# Fitting a nanobody to holo-[acyl-carrier-protein] synthase

How can one binder suit a surface that mixes charged side chains, oily patches and exposed backbone? Polar groups need new partners when they lose contact with water, while nonpolar ones need a matching shape. This site on holo-[acyl-carrier-protein] synthase from Planctomycetota poses both problems, with helices bearing arginine and phenylalanine beside a glycine-rich loop.

Target sequence: MQVIGHGIDLVDVERIEDMLERHGTRFIERCFTVREQMYCESSPGSRSQRYAARFAAKEAVFKALGTGLVEGMAFSQIEVVREPDGRPWIQLQGRVSEVASNLGITQWQVSLSHIATHATASAIAQGAPPA

Starting nanobody: QVQLQESGGGLVQAGGSLRLSCAASGRTFSLNSMGWFRQAPGKEREFVAAINLRVGSTYDADSVKGRFAISRDNAKNTVYLQMNSLKPEDTAVYYCAASRNVLLTEDDFGVDYWGQGTQVTVSS

Structure prediction before any mutation:
């Protein structure tokens, strides 16, 4: 098992707030799964920070993949899932899952953090690169 | 903070070729993607192509696939759009776009900076 990629991202919460206000449902539905939306919307006081942290995590995953833009990829194909104890992990779908599999990625390590003004995430892809 | 300047637009005959350039200046270290959108008269702005500035991978809209190619100058923050086999329906104002996102999608909500636009007119 080796590290195939590592990505980190820092996101301005105000930028995410602007996207939520200006684009509303289009931004939310295009970038976040229903489960992520339920979590983010469940806390009005931290709603923007929660969305920002998930956005940062998705950016970090794309950076860790290292492939850049691949046709058919979407932010909603990366889901940040929380265990009951609050521990985050990554579930992939669609084209993103296919790309990760083709790179030999079998698991992810993810960490998210935020303050009032910024959110950050780190994503480490692990597995066995193809021969 | 980031300024985008397009060039290379103009009038060209159908079937011809044109190359657009977009130079980014200012605080460009924060950019992760650049691309092109276009807007024909009376139509909404639509995605044309994007390039990831870290790895150089590209993504083209279906309407231009095989005819247009986005690329970048290895010396940095200039991207190009090579347009071949031009058709009258390619007539539009072409806008350079830049984003702090790694993934610049067909939606414009992730675009942080826009250029002023350059006119491309394809005559029959």
């Amino acid at each position: 098992m080796q590290v195939i990629g590592h990505g980190i991202d820092l996101v301005d919460v105000e930028r995410i707030e602007d996207m939520l206000e200006r684009h509303g449902t289009r931004f939310i539905e295009r970038c976040f799964t229903v489960r992520e939306q339920m979590y983010c919307e469940s806390s009005p006081g931290s709603r923007s920070q929660r969305y920002a942290a998930r956005f940062a995590a998705k950016e970090a995953v794309f950076k860790a993949l290292g492939t850049g833009l691949v046709e058919g990829m979407a932010f909603s194909q990366i889901e940040v899932v929380r265990e009951p104890d609050g521990r985050p992990w990554i579930q992939l779908q669609g084209r993103v899952s296919e790309v990760a599999s083709n790179l030999g990625i079998t698991q992810w390590q993810v960490s998210l953090s935020h303050i009032a003004t910024h959110a950050t995430a780190s994503a480490i892809a692990q597995g066995a690169p193809p021969a | 903070q980031v300024q985008l300047q397009e060039s290379g637009g103009g009038l060209v005959q159908a079937g011809g070729s044109l190359r657009l350039s977009c130079a980014a200046s200012g605080r460009t270290f924060s950019l992760n993607s650049m691309g092109w959108f276009r807007q024909a008269p009376g139509k909404e702005r639509e995605f044309v192509a994007a390039i990831n500035l870290r790895v150089g991978s590209t993504y083209d809209a279906d309407s231009v696939k095989g005819r247009f190619a986005i690329s970048r100058d290895n010396a940095k923050n200039t991207v190009y759009l090579q347009m071949n086999s031009l058709k009258p329906e390619d007539t539009a104002v072409y806008y350079c776009a830049a984003s702090r996102n790694v993934l610049l999608t067909e939606d414009d909500f992730g675009v942080d900076y826009w250029g002023q636009g350059t006119q491309v007119t394809v005559s029959s």

All structures and binding outcomes here are computed predictions, with no affinity measurements behind them. Each mutant is made from, and compared with, the best design so far, called the parent. Residues are numbered sequentially along each chain, not by an antibody scheme, and mutations are always in the nanobody.

## 1. S99W

What happens when S99 in CDR3, which only grazes the target's R15, becomes tryptophan?

Predicted binding is much weaker, and the starting design remains the parent. The mutant cannot be placed reliably on the target. The large indole ring may crowd the base of the loop, although no contacts are available to confirm this.

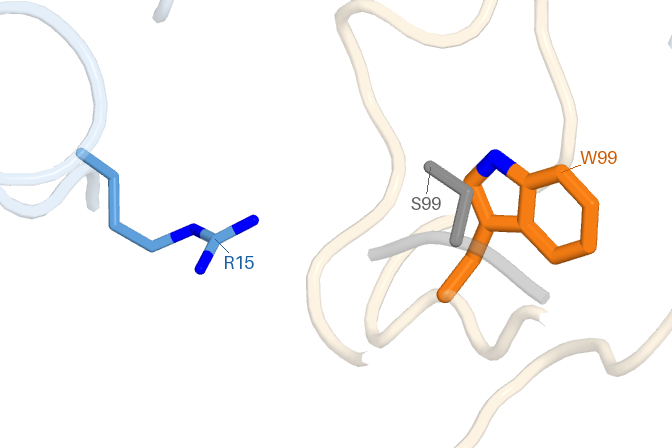
S99W near the target's R15, with the old side chain in gray, the new one in orange and target residues in blue. Dashes in these pictures mark polar contacts in a single prediction; only those that persist from model to model count as bonds in the text.

## 2. Y59W and F109G

Y59 in CDR2 rests on the target's L69 and E71, and F109 in CDR3 on the target's H23, F27, R30 and C31. What comes of pairing Y59W with F109G?

The pair underperforms badly in silico and is dropped. No dependable complex emerges. Glycine removes a ring that covers a sizeable helical patch, a plausible cost, but the bulkier residue at 59 could also be responsible.

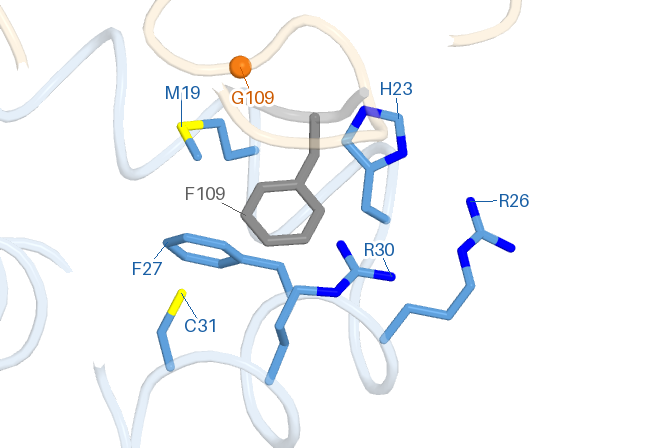
F109G among the target's H23, F27, R30 and C31.

## 3. L104Y

How does tyrosine fare in place of CDR3's L104, which lightly touches the target's L69?

L104Y is expected to reduce affinity, so leucine stays. The mutant's binding geometry is uncertain. Perhaps a longer, rigid side chain with a polar tip fits this part of the loop less easily.

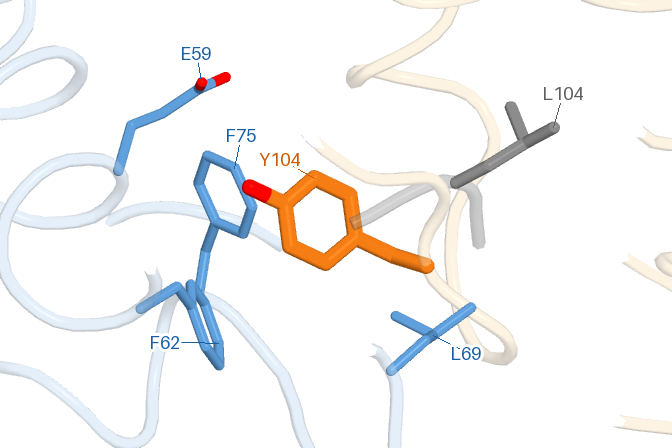
L104Y with the target's E59, F62, L69 and F75.

## 4. V102W and L103F

In CDR3, V102 lies against the target's K63 and hydrogen-bonds through its backbone to the target's E59, while L103 meets the target's F62, L69 and F75. What if both become aromatic, through V102W and L103F?

Predicted binding is stronger, and this mutant becomes the parent. W102 keeps both of valine's contacts and also reaches the target's F62, while F103 has the same partners as leucine. Larger rings probably cover this hydrophobic surface more fully, though neither mutation can be credited alone.

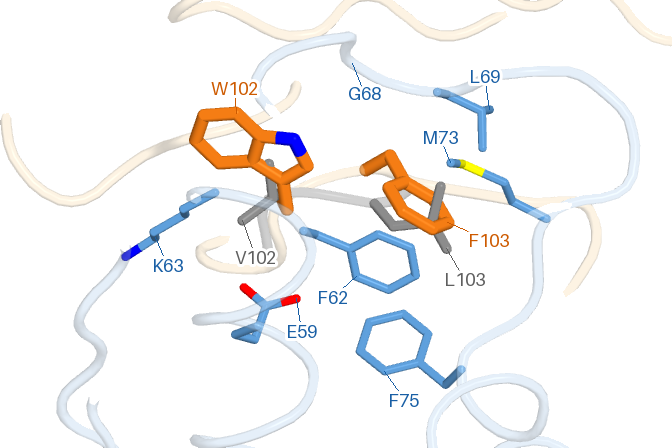
V102W and L103F beside the target's E59, F62, K63, L69 and F75.

## 5. D107E

D107 in CDR3 forms salt bridges with the target's R26 and R30 and leans against the latter. Does the extra methylene of D107E matter?

Predicted binding is essentially unchanged, and the parent keeps aspartate. Glutamate makes the same contacts, and the nanobody's T105 now meets the target's F75. The flexible arginines can probably accommodate an acid of either length.

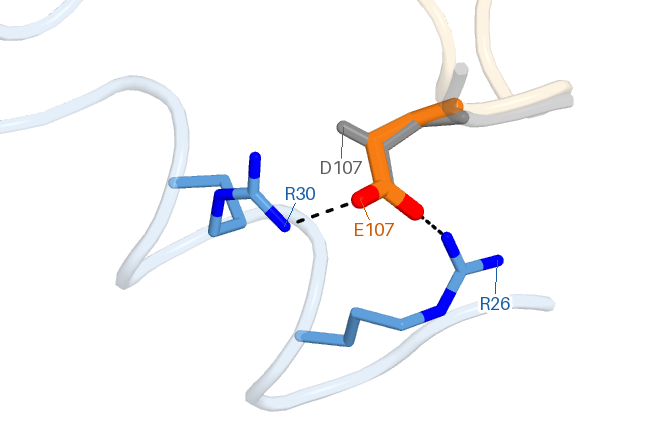
D107E next to the target's R26 and R30.

## 6. W102L and D107Y

W102 contacts the target's E59, F62 and K63, and D107 pairs with the target's R26 and R30. What follows from W102L together with D107Y?

A large loss of affinity is expected, and neither mutation is kept. The modelled complex is too uncertain to interpret. Leucine offers less surface than tryptophan, and tyrosine cannot replace the salt bridges, so either change or both may contribute.

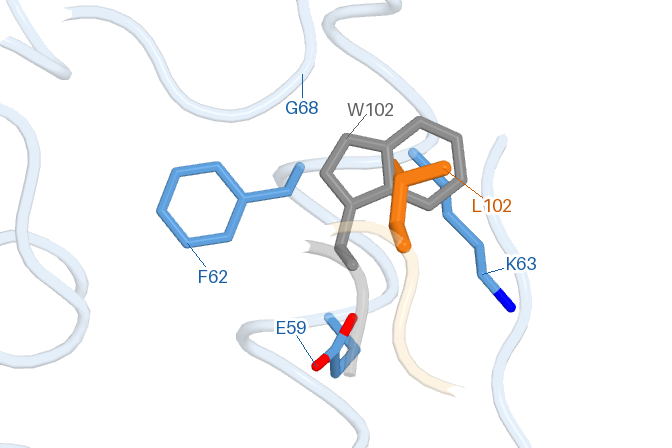
W102L with the target's E59, F62, K63 and G68.

## 7. S33T

S33 in CDR1 has no consistent contact with the target. What does adding a methyl group through S33T do?

The mutant outperforms the parent by a wide margin in silico and replaces it. T33 itself only brushes the target's L69. Elsewhere, the nanobody's V55 settles on the target's G68, and F103 gains a backbone hydrogen bond to the target's E59 and packing against its A74. The nanobody's D107 stops packing against the target's R30. The benefit therefore seems indirect, with the branched threonine perhaps helping to position CDR2 and CDR3.

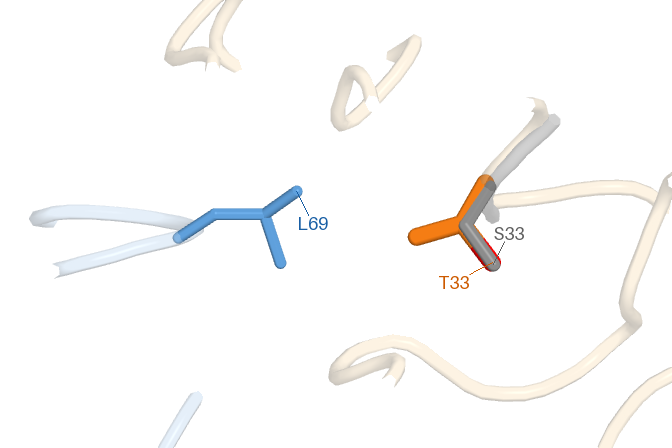
S33T near the target's L69.

## 8. V55N and D107W

V55 in CDR2 now sits on the target's G68, and D107 forms a salt bridge with the target's R30. How do V55N and D107W compare?

They are expected to reduce affinity sharply, so the parent stands. N55 only skims target residues G66 to G68, while W107 lies against the target's R30, C31 and F75. A hydrogen bond to the target's T67 backbone passes from the nanobody's S57 to W102, and R100 loses its packing on the target's R15. The new contacts apparently cannot make up for the lost charge pair and looser CDR2.

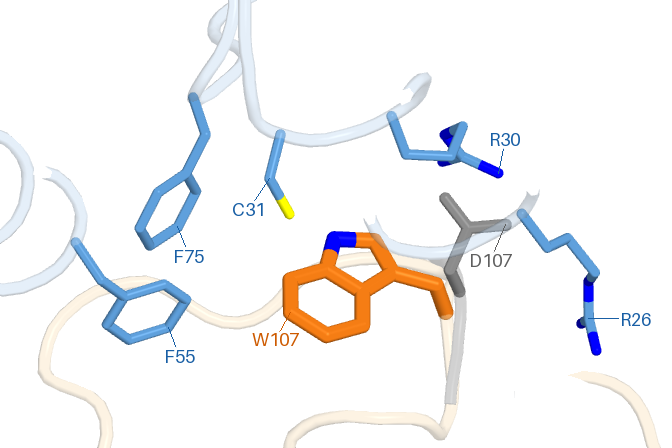
D107W among the target's R26, R30, C31, F55 and F75.

## 9. S57Q and F109Y

S57 in CDR2 hydrogen-bonds to the target's backbone at T67 and L69 and touches G68 between them. F109 spans the target's H23, R26, F27, R30 and C31. What is the effect of S57Q with F109Y?

This mutant underperforms in silico and is set aside. Q57 lies against the target's G68 and L69 but keeps only the L69 hydrogen bond, and the nanobody's V55 loses its packing. Y109 retains just the target's H23 and F27. Glutamine may be too long for serine's role, and the added hydroxyl may displace the ring at 109.

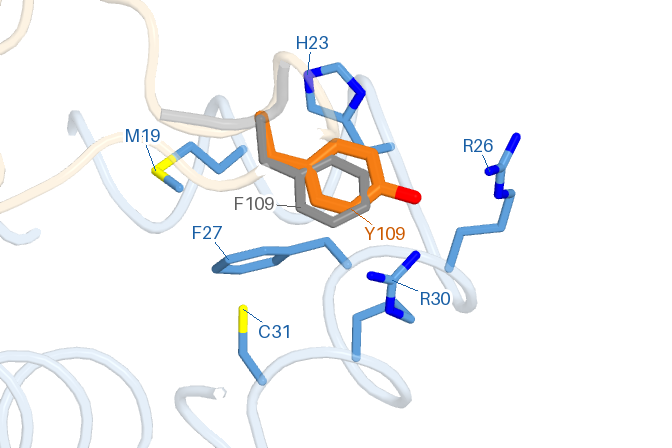
F109Y with the target's H23, R26, F27, R30 and C31.

## 10. D112E

D112 in CDR3 makes a salt bridge with the target's R15. What changes when D112E lengthens this acid?

Predicted binding is weaker, so aspartate is retained. E112 preserves the bridge and also lies against that arginine, while the nanobody's R100 no longer does. The longer acid may shift the target's R15 away from R100, suggesting that geometry matters here as well as charge.

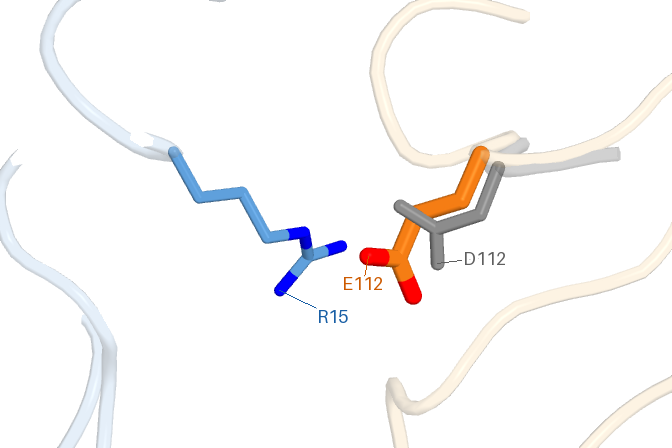
D112E beside the target's R15.

## 11. I51R and D108E

I51 in CDR2 has marginal contact with the target's L69, and D108 in CDR3 pairs with the target's R26. Where do I51R and D108E lead?

Together they are expected to reduce affinity, and both are discarded. R51 remains marginal, E108 finds no lasting partner, and the nanobody's V55 comes off the target's G68. The missing salt bridge could explain the result, as could a new charge unsettling CDR2.

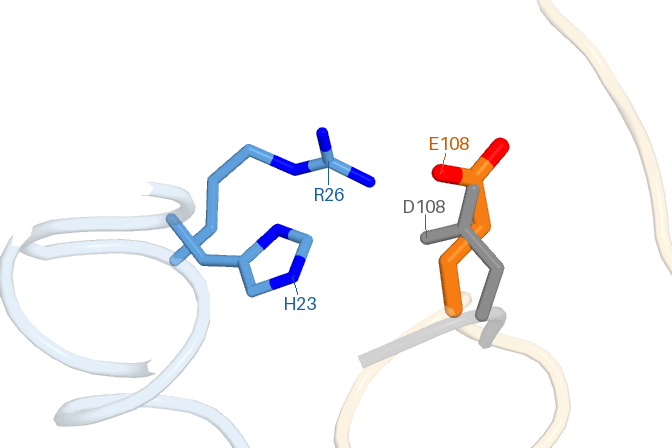
D108E near the target's H23 and R26.

## 12. S57Y and D112W

S57 bonds to the target's backbone at T67 and L69, and D112 pairs with the target's R15. What if S57Y and D112W put rings at both positions?

Computed binding is far weaker, leaving the parent in place. No trustworthy binding arrangement is found. Tyrosine probably cannot reproduce serine's short-range hydrogen bonds, and tryptophan has no charge to offer arginine, but their effects cannot be separated.

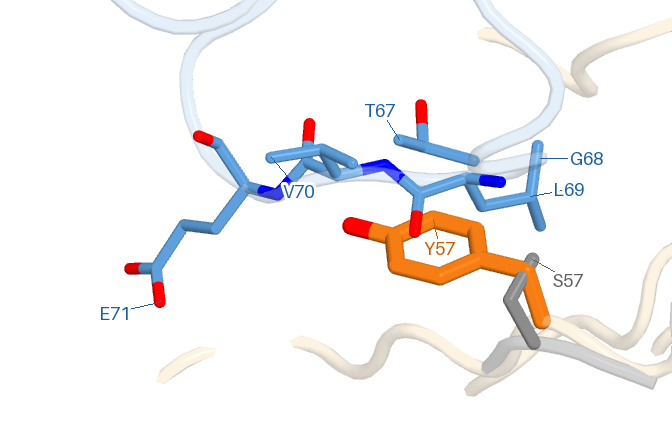
S57Y, overlaid on the parent's pose, with target residues T67 to E71.

## 13. N101H

N101 in CDR3 hydrogen-bonds to the target's R15 and rests on its F55. How does histidine perform there?

N101H underperforms severely in silico and is not carried forward. H101 keeps both contacts and adds packing against the target's R15 and E59. However, the nanobody's V55 leaves the target's G68, and S57 and F103 lose their hydrogen bonds to the target's T67 and E59, respectively. The ring seems to gain local contact at the expense of the wider fit.

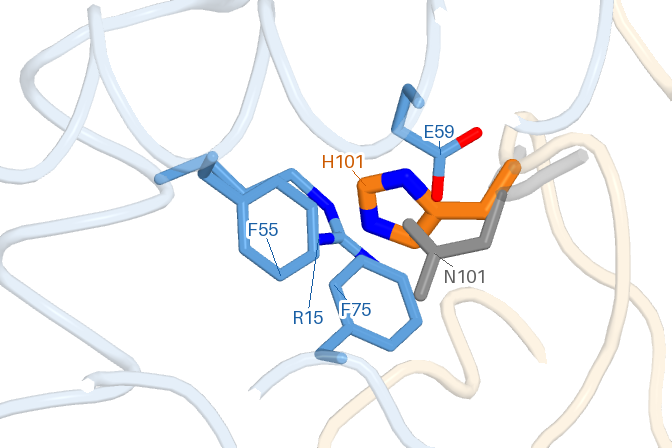
N101H among the target's R15, F55, E59 and F75.

## 14. T58S and T105I

T58 in CDR2 just reaches the target's L69, while T105 in CDR3 lies against the target's F75. What results from T58S with T105I?

The combination is expected to enhance affinity and becomes the parent. Both new residues only graze the target's L69. The nanobody's L104, however, now nestles against the target's C31 and F55 and makes a backbone hydrogen bond to its E59, while G110 in CDR3 loses a backbone bond to the target's R15. A reseated CDR3 may explain the gain, though neither mutation is tested alone.

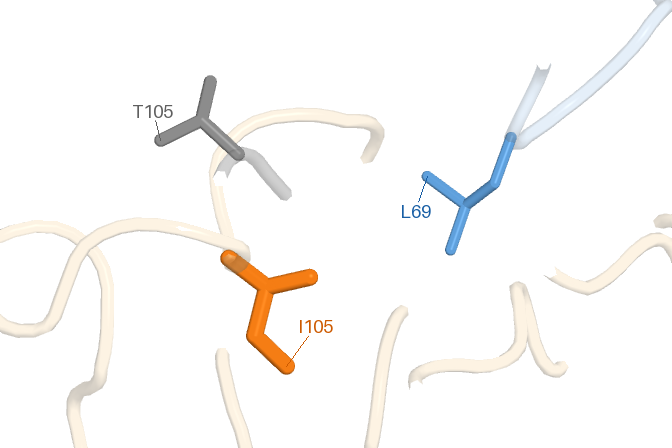
T105I near the target's L69, with the earlier nanobody overlaid on the new pose.

## 15. S99G and D108S

S99 has slight contact with the target's R15, and D108 forms a salt bridge with the target's R26. What happens when S99G and D108S trim both side chains?

Predicted binding falls steeply, and the parent is kept. Neither new residue holds a target contact. The nanobody's F103 and L104 lose their backbone bonds to the target's E59, and V55 leaves the target's G68. Added flexibility, the loss of a charged anchor, or both may loosen CDR3.

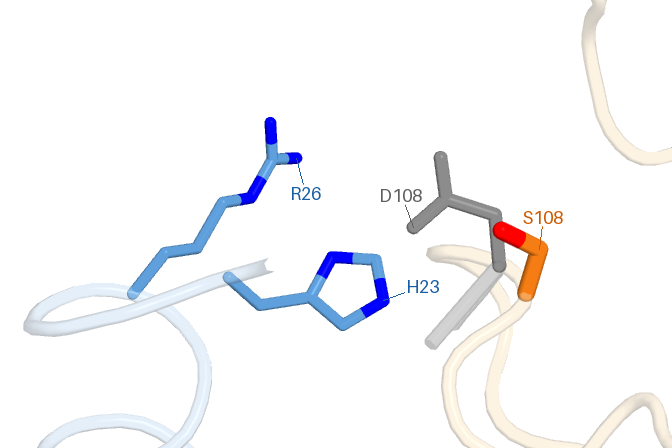
D108S with the target's H23 and R26.

## 16. I51L and S58A

I51 and S58 in CDR2 each make only glancing contact with the target's L69. Do I51L and S58A make a difference?

The mutant performs about as well as the parent in silico and does not replace it. Both contacts remain slight. These positions appear to tolerate conservative changes, and the hydroxyl at 58 seems dispensable.

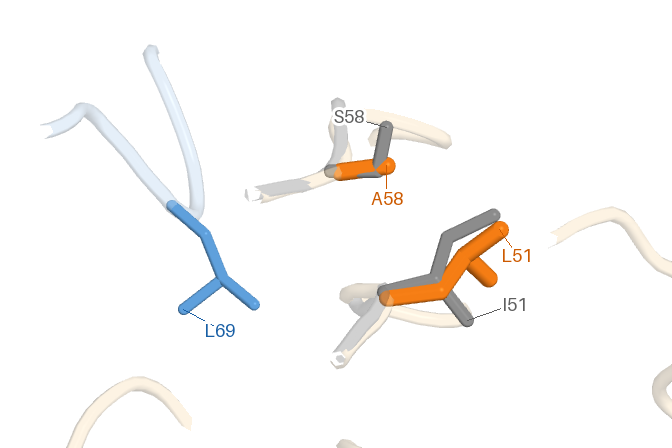
I51L and S58A near the target's L69.

## Which design comes out best?

Mutant 14 does, carrying S33T, T58S, V102W, L103F and T105I. Its predicted binding is much stronger than that of the starting design, and its interface is modelled with confidence.

Final sequence: QVQLQESGGGLVQAGGSLRLSCAASGRTFSLNTMGWFRQAPGKEREFVAAINLRVGSSYDADSVKGRFAISRDNAKNTVYLQMNSLKPEDTAVYYCAASRNWFLIEDDFGVDYWGQGTQVTVSS

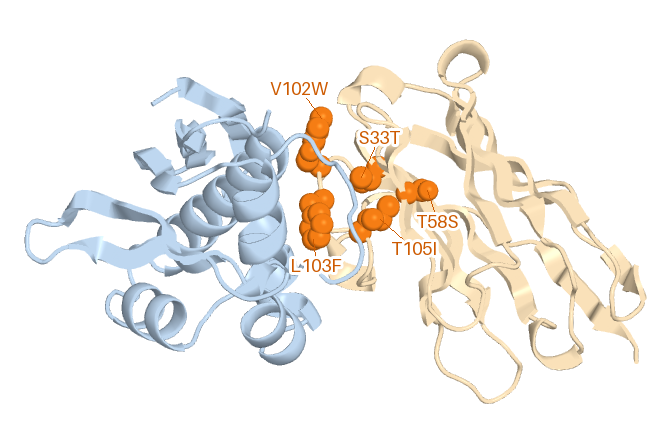
The final complex, with the target in pale blue, the nanobody in pale orange and side chains that differ from the start as orange spheres.

## What does this target want from a binder?

The predictions favor a hydrophobic CDR3 core of W102, F103 and L104, whose side chains cover the target's F55, F62, L69 and F75 while their backbone bonds to its E59. Phenylalanine at 109 covers the target's helical patch from H23 to C31. Acids at 107, 108 and 112 meet the target's R30, R26 and R15, respectively. Either acid serves at 107, aspartate is preferred at 112, and it is the safer choice at 108.

Compact side chains complete the modelled fit, with S57 and V55 against the target's glycine-rich loop and N101 beside its R15. Threonine at 33, and the pairing of S58 with I105, seem to help indirectly.

The predictions disfavor tryptophan at 99, histidine at 101 and tyrosine at 104. Removing the acids, enlarging S57 or replacing F109 also looks costly, although that evidence comes only from paired mutations.